Student: The target is small ribosomal subunit protein bS20, from Bacteria candidate phyla.

Its sequence: MPLLKSAKKALRQSVRRRTRNLTRKKAVRDVRIEIRKLVSQGKKKEAEALLPKAYKAFDKAAKRGVIKQNTAARLKSRLTKSLRTTK

The starting nanobody binder, numbered sequentially along the chain: QVQLQESGGGLVQPGGSLRLSCAASGTPLSDYDLGWYRQAPGKERELVASILLLGKTEYAESVEGRFTISRDNVKNTLYLQMNSLKPEDTAMYYCRDDLDDSWGQGTQVTVSS

Computed backbone of the complex, before any changes:
Amino acid sequence: MPLLKSAKKALRQSVRRRTRNLTRKKAVRDVRIEIRKLVSQGKKKEAEALLPKAYKAFDKAAKRGVIKQNTAARLKSRLTKSLRTTK
Amino acid sequence: QVQLQESGGGLVQPGGSLRLSCAASGTPLSDYDLGWYRQAPGKERELVASILLLGKTEYAESVEGRFTISRDNVKNTLYLQMNSLKPEDTAMYYCRDDLDDSWGQGTQVTVSS
């Protein structure tokens, strides 16, 4: 059965929503990987400077429902603790 | 993205040891914060051990000194070495990426005399 005009719009909106959610998950992973790279290079202060960016990505993902609020809070706490105890 | 499969559970006597495995496919485990969780009958799921992106490990107080989480990047596998097992360690054990809210089948660990 061919798609009606309204069904085509709903499909496009669903694809855009899914794409934004994948992008938000990627942003969370990317900032954590960037921090890991800086730490492995001995650039702890540069890694710590990225914490606000990481927090923003975690909070935005939680606000959009991509991760749970408790997950975002745990990620912030553990990332900050990990950086403070890394040489 | 990453797909995880738990294994290595079983029946063991108090004081014994087991090593759980969490095989991953898709992407390198080194890109993730990973953890082992457990759920005993009638209890809520609890975090047992985690290995964070930066390599820092964390343990629940009840297992610290007895359990060791580790990651083998060649085999792309997460491990939980469990020593000095106690009956209260009896539970279904799960591995999970911190960003996922879904759970696998788990692997049962039973410690009984």

Every structure and binding outcome here is a computed prediction, untested by experiment.

In the first trial, is there a gain, a loss or no change from alanine in place of the binder's Leu52?

Tutor: Essentially no predicted change, so the starting design remains the current lead. The edit shortens a CDR2 side chain, but neither version docks reliably enough to compare contacts.

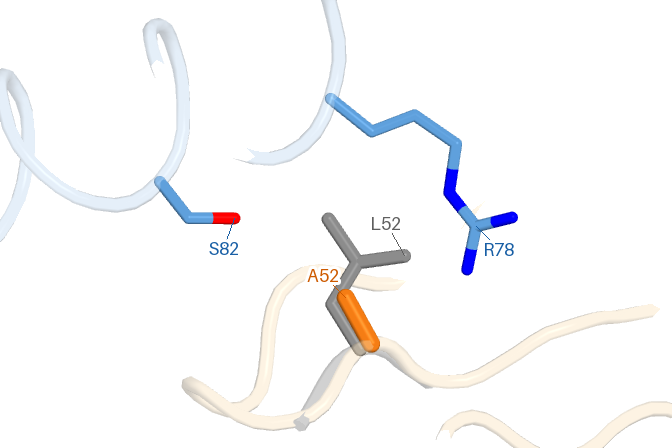
Alanine (orange) in place of the binder's Leu52 (gray), with target Arg78 and Ser82 in blue. In every panel, a dashed line is a polar contact in that particular model; only those that persist from model to model count as bonds in the text.

Student: What are phenylalanine in place of Leu52 and valine in place of Lys56 likely to do to binding?

Tutor: Likely nothing much. These CDR2 residues rest against target Arg78 and Ser82, respectively, but the contacts bring no clear advantage, and neither edit is kept.

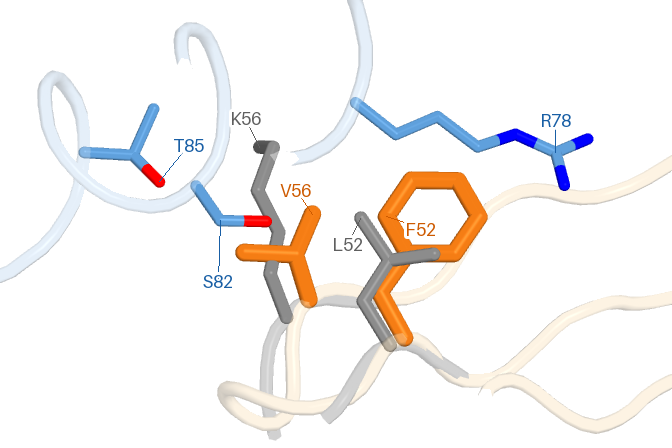
Phenylalanine in place of Leu52 and valine in place of Lys56, with target Arg78, Ser82 and Thr85.

Student: Is binding diminished with arginine in place of Leu54?

Tutor: Yes, it is predicted to be diminished, so CDR2 keeps its leucine. Extra positive charge may suit this lysine- and arginine-rich target poorly, though neither design has a dependable placement to show it.

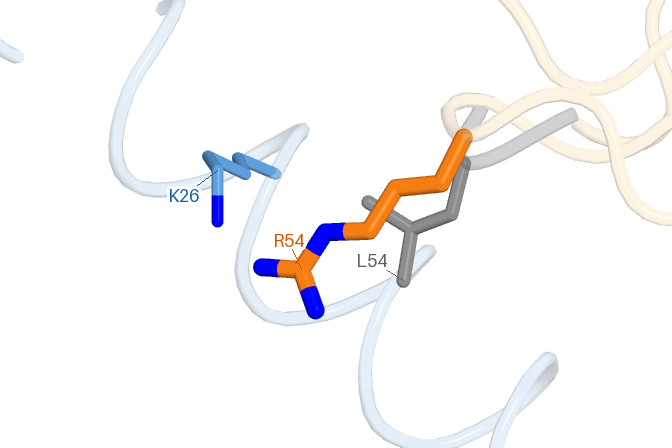
Arginine in place of Leu54, with target Lys26 and the old binder laid onto the new pose.

Student: Do serine in place of Asp33, histidine in place of Leu53 and glutamate in place of Asp98 weaken or strengthen binding?

Tutor: They weaken it in the model and are dropped. All three binding loops change together, and docking stays uncertain, so contacts offer no explanation.

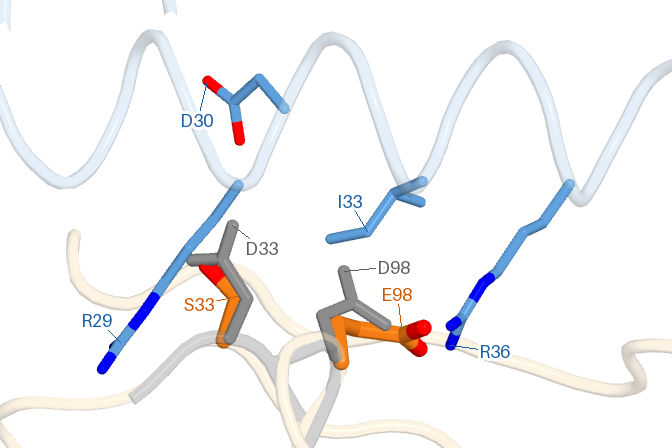
Glutamate in place of Asp98 and serine in place of Asp33, with target Arg29, Asp30, Ile33 and Arg36, the old binder overlaid on the new pose.

Student: Can you tell me whether asparagine in place of Asp100 damages the interface?

Tutor: It likely benefits binding greatly, and this variant becomes the current lead. The binder now has a credible position on the target, yet Asn100, in CDR3, makes no lasting contact there. The effect may be indirect: removing a charge while keeping a similar shape could change how the loop sits.

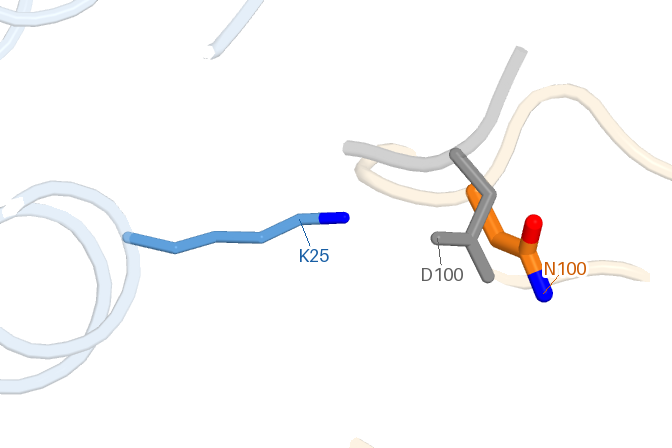
Asparagine in place of Asp100, with target Lys25.

Student: Gain, loss or no change from alanine in place of Leu53, phenylalanine in place of Leu99 and arginine in place of Asp101?

Tutor: A large predicted loss. In the current lead, Leu53 lies against target Arg32 and Arg36, while in CDR3 Leu99 meets target Val28, Arg29 and Leu75, and Asp101 grazes target Lys68. The variant no longer docks convincingly. Lost packing, added bulk or reversed charge could each be responsible, and none of the edits stays.

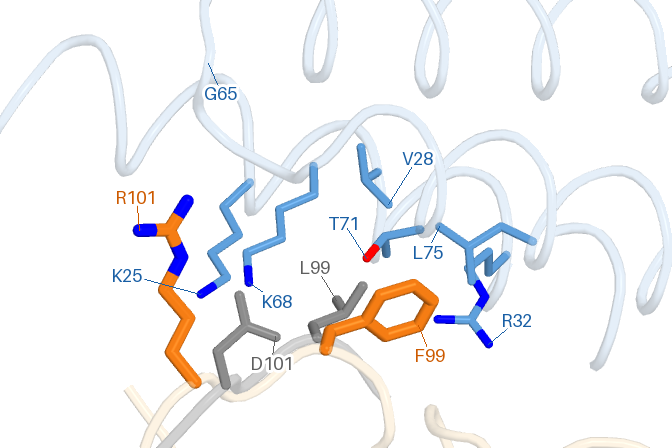
Phenylalanine in place of Leu99 and arginine in place of Asp101, overlaid on the earlier pose, with target Val28, Lys68 and Leu75.

Student: What are leucine in place of Asp33 and glutamine in place of Asp98 likely to do?

Tutor: Likely diminish binding sharply, so both aspartates stay. Asp33, in CDR1, forms salt bridges with target Arg32 and Arg78. Asp98, in CDR3, also pairs with that Arg32 and touches target Leu75. Neutral replacements cannot make salt bridges, which may be why the variant finds no reliable placement.

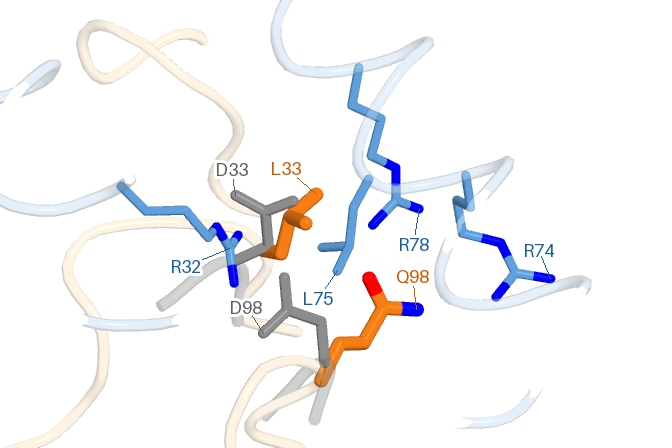
Glutamine in place of Asp98 and leucine in place of Asp33, overlaid on the earlier pose, with target Arg32, Arg74, Leu75 and Arg78.

Student: Is binding diminished with phenylalanine in place of both Leu53 and Lys56?

Tutor: Yes, predicted binding falls, and the current lead stands. Phe53 keeps leucine's contacts and adds target Leu79. Phe56 reaches target Lys81, Ser82 and Thr85, where lysine had no stable partner. However, binder Asp98 switches from target Arg32 to Arg78, binder Asp33 loses that Arg78, and binder Tyr32 leaves target Arg29. This rearrangement may outweigh the added packing.

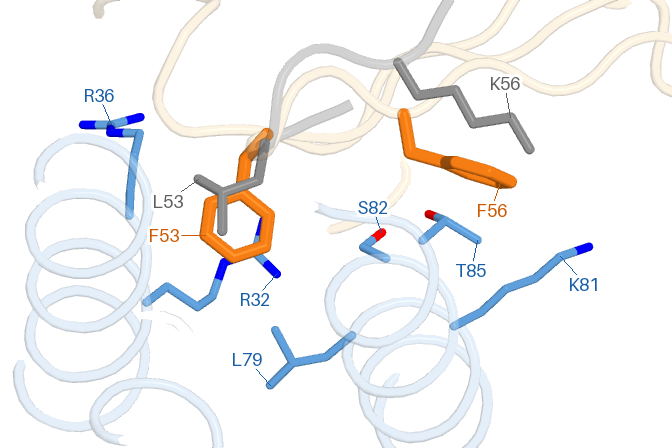
Phenylalanine in place of Leu53 and Lys56, with target Arg32, Arg36, Leu79, Lys81, Ser82 and Thr85.

Student: Do arginine in place of Leu54, tyrosine in place of Leu99 and glycine in place of Asp101 weaken or strengthen binding?

Tutor: They are expected to weaken it severely and are discarded. Leu54 nestles among target Arg36, Val39, Ser82 and Leu83, a partly greasy patch that probably disfavors arginine. Tyrosine adds bulk and glycine flexibility, though, and with the variant's position uncertain, the causes cannot be separated.

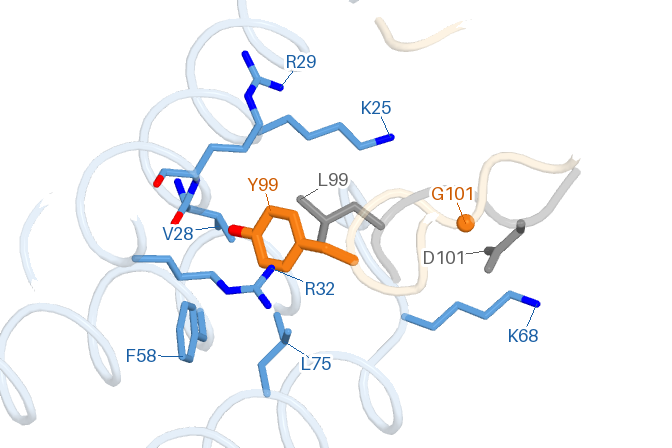
Tyrosine in place of Leu99 and glycine in place of Asp101, overlaid on the earlier pose, with target Val28, Arg29, Lys68 and Leu75.

Student: Would phenylalanine in place of Tyr32 and threonine in place of Asp33 damage the interface?

Tutor: Yes, binding likely suffers badly, so CDR1 stays as it is. The variant has no trustworthy placement. Phenylalanine retains the ring of Tyr32, which leans on target Arg29, whereas threonine removes the charge behind Asp33's salt bridges. That makes threonine the likelier culprit, though it is not tested alone.

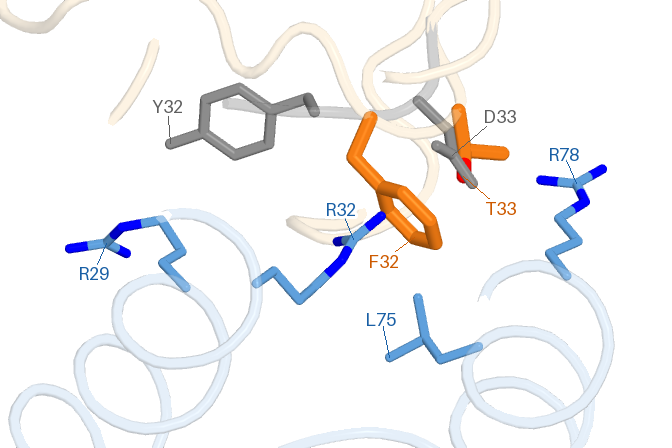
Phenylalanine in place of Tyr32 and threonine in place of Asp33, overlaid on the earlier pose, with target Arg29, Arg32, Leu75 and Arg78.

Student: Gain, loss or no change from leucine in place of Asp31, asparagine in place of Leu52 and tyrosine in place of Asp101?

Tutor: A large computed loss, leaving the current lead unchanged. Asp31, in CDR1, touches target Ile33 and pairs with target Arg36, while Leu52 rests on target Arg78. Losing that salt bridge or packing could matter, but the variant docks too uncertainly to tell.

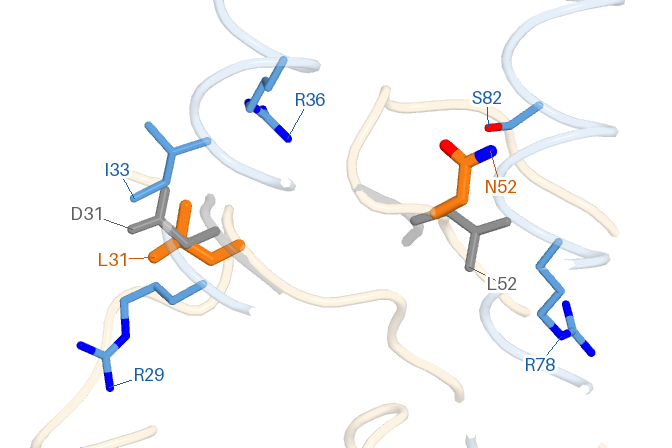
Leucine in place of Asp31 and asparagine in place of Leu52, with target Arg29, Ile33, Arg36, Arg78 and Ser82.

Student: What are glutamine in place of Asp31, phenylalanine in place of Leu53 and glutamine in place of Asp101 likely to do?

Tutor: Likely enhance binding, and all three enter the current lead. Gln31 gives up the salt bridge but lies against target Arg29 and Ile33, with a backbone hydrogen bond to target Arg32. The larger Phe53 adds target Ile35 and Leu79 to leucine's contacts. Gln101 hydrogen-bonds to the backbone of target Val66, where aspartate only brushed target Lys68. Any of these could contribute.

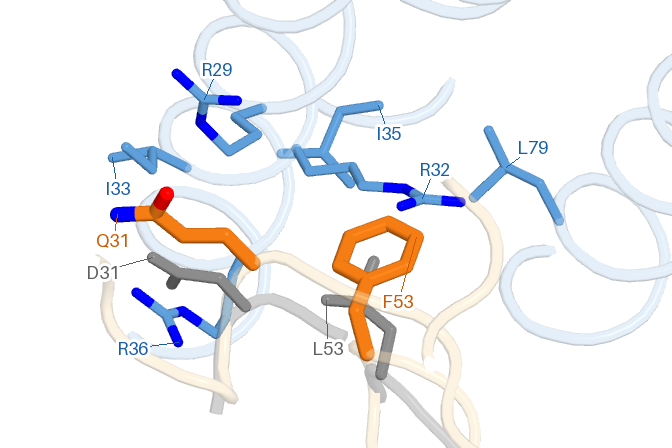
Phenylalanine in place of Leu53 and glutamine in place of Asp31, with target Arg29, Arg32, Ile33, Ile35, Arg36 and Leu79.

Student: Is binding diminished with just phenylalanine in place of Lys56?

Tutor: Yes, greatly, according to the prediction, so lysine stays. It only skims target Lys81 and Ser82, whereas the ring presses on target Lys81 and Thr85. Binder Glu58 gains a salt bridge to that Lys81, but binder Tyr32 and Leu99 lose target Arg29 and Lys25, respectively. The ring may shift the binder at the expense of distant contacts.

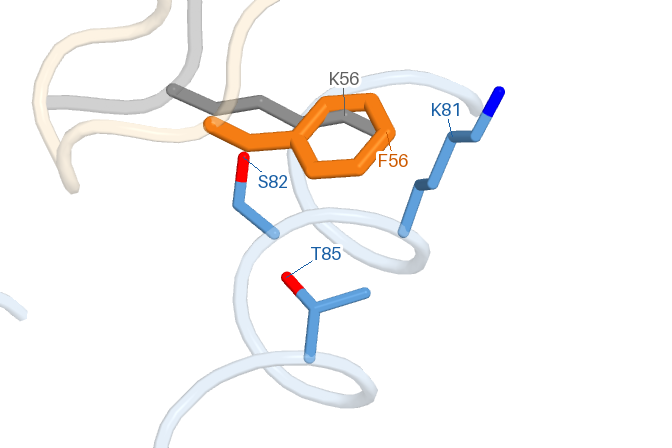
Phenylalanine in place of Lys56, with target Lys81, Ser82 and Thr85.

Student: Do tyrosine in place of Leu52 and leucine in place of Phe53 weaken or strengthen binding?

Tutor: Neither; modelled binding is about steady, and the current lead remains. Tyr52 rests on target Arg78 as leucine does, while Leu53 keeps target Arg32 and Arg36 but loses Ile35 and Leu79. Either the extra reach of Phe53 matters little, or tyrosine compensates.

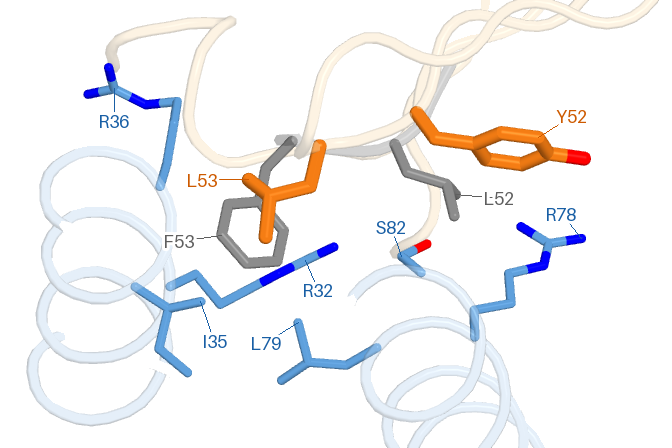
Leucine in place of Phe53 and tyrosine in place of Leu52, with target Arg32, Ile35, Arg36, Arg78 and Leu79.

Student: Would aspartate in place of Tyr32 and phenylalanine in place of Leu99 damage the interface?

Tutor: Yes, binding likely suffers heavily, and neither is kept. Asp32 trades packing against target Arg29 for a salt bridge with it. Phe99 keeps target Val28 but exchanges Lys25 for Arg29. Meanwhile, binder Asp98 leaves target Arg32 and Leu75 for Arg74 and Arg78, and binder Arg96 approaches the like charge of that Arg74. The new salt bridges apparently cannot offset the disruption.

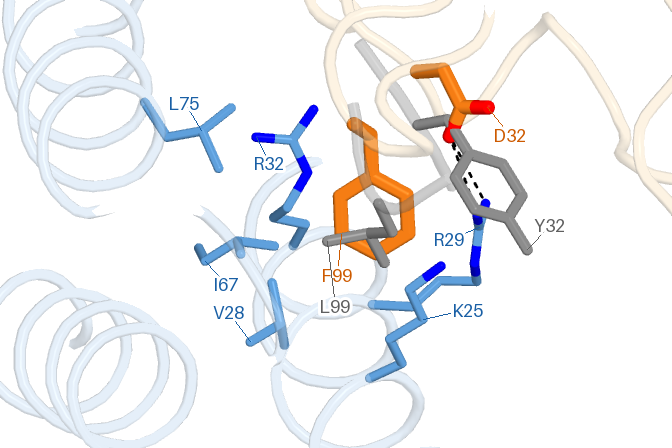
Phenylalanine in place of Leu99 and aspartate in place of Tyr32, with target Lys25, Val28, Arg29, Arg32 and Leu75.

Student: Gain, loss or no change from glycine in place of Ser30, tyrosine in place of Phe53 and valine in place of Leu99?

Tutor: A large predicted loss, so all are dropped. Ser30, in CDR1, touches target Arg36 in the current lead, but the variant cannot be placed reliably. Glycine may loosen the loop, tyrosine's hydroxyl may fit poorly near target Ile35 and Leu79, or valine may fall short of target Lys25 and Val28.

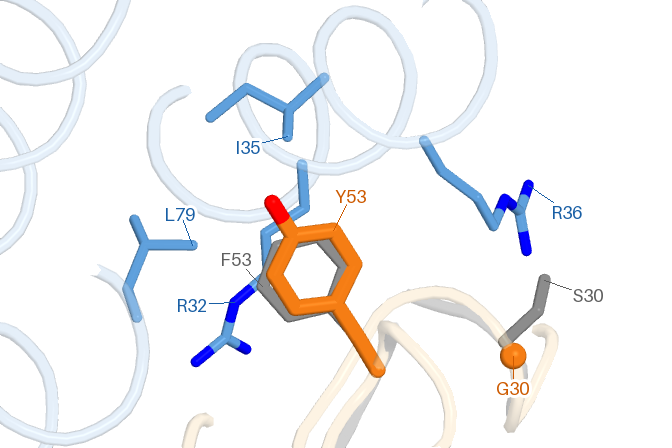
Tyrosine in place of Phe53 and glycine in place of Ser30, overlaid on the earlier pose, with target Arg32, Ile35, Arg36 and Leu79.

Student: What are isoleucine in place of Ser50 and asparagine in place of Leu52 likely to do?

Tutor: Likely enhance binding, making this the current lead. In CDR2, Ile50 lies against target Arg78, which serine hardly reached, and Asn52 trades leucine's contact with that arginine for a hydrogen bond to target Ser82. Isoleucine may take over the packing, freeing position 52 for a polar role. Asn52 also appears in an earlier losing combination, so its value may depend on the accompanying edits.

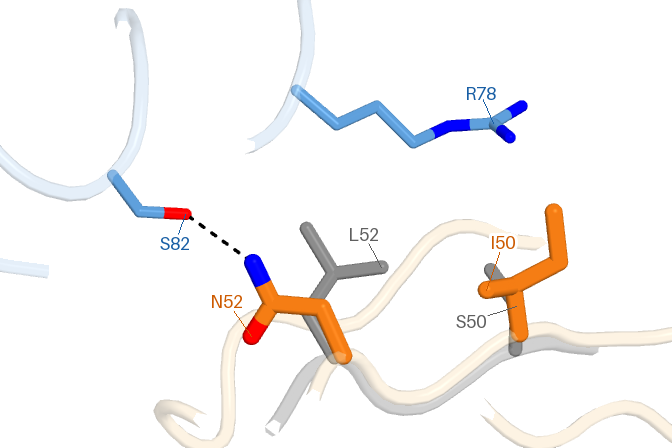
Asparagine in place of Leu52 and isoleucine in place of Ser50, with target Arg78 and Ser82.

Student: Which design is best overall?

Tutor: This one, which carries Gln31, Ile50, Asn52, Phe53, Asn100 and Gln101. It is predicted to bind far better than the start, with a confidently modelled interface.

Its sequence: QVQLQESGGGLVQPGGSLRLSCAASGTPLSQYDLGWYRQAPGKERELVAIINFLGKTEYAESVEGRFTISRDNVKNTLYLQMNSLKPEDTAMYYCRDDLNQSWGQGTQVTVSS

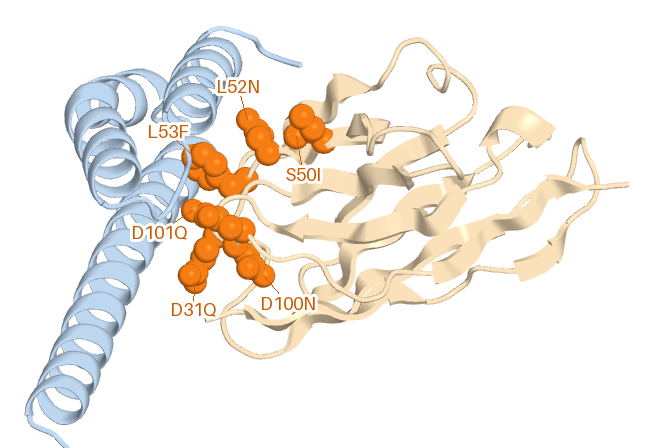
The whole final complex, with the target pale blue, the binder pale orange and side chains that differ from the start as orange spheres.

Student: What does this target want from a binder?

Tutor: The predictions favor acidic side chains at binder positions 33, 58 and 98, pairing with target Arg32 and Arg78. Around them, they favor hydrophobic packing against the target's helices: Ile50 on target Arg78, Phe53 and Leu54 around target Ile35 and Arg36, Tyr32 on target Arg29, and Leu99 on target Lys25 and Val28. The long carbon stems of arginine and lysine make such packing possible despite their charged tips.

Negative charge is not favored everywhere. Neutral amides supply hydrogen bonds at binder positions 31, 52 and 101, and asparagine at 100 gives the only gain traced to a single edit, without a lasting contact.

The predictions argue against arginine at binder position 54 and phenylalanine at 56 and, from combined edits only, against replacing Asp33, Asp98 or Leu99. They favor new contacts that leave the central salt bridges to target Arg32 intact.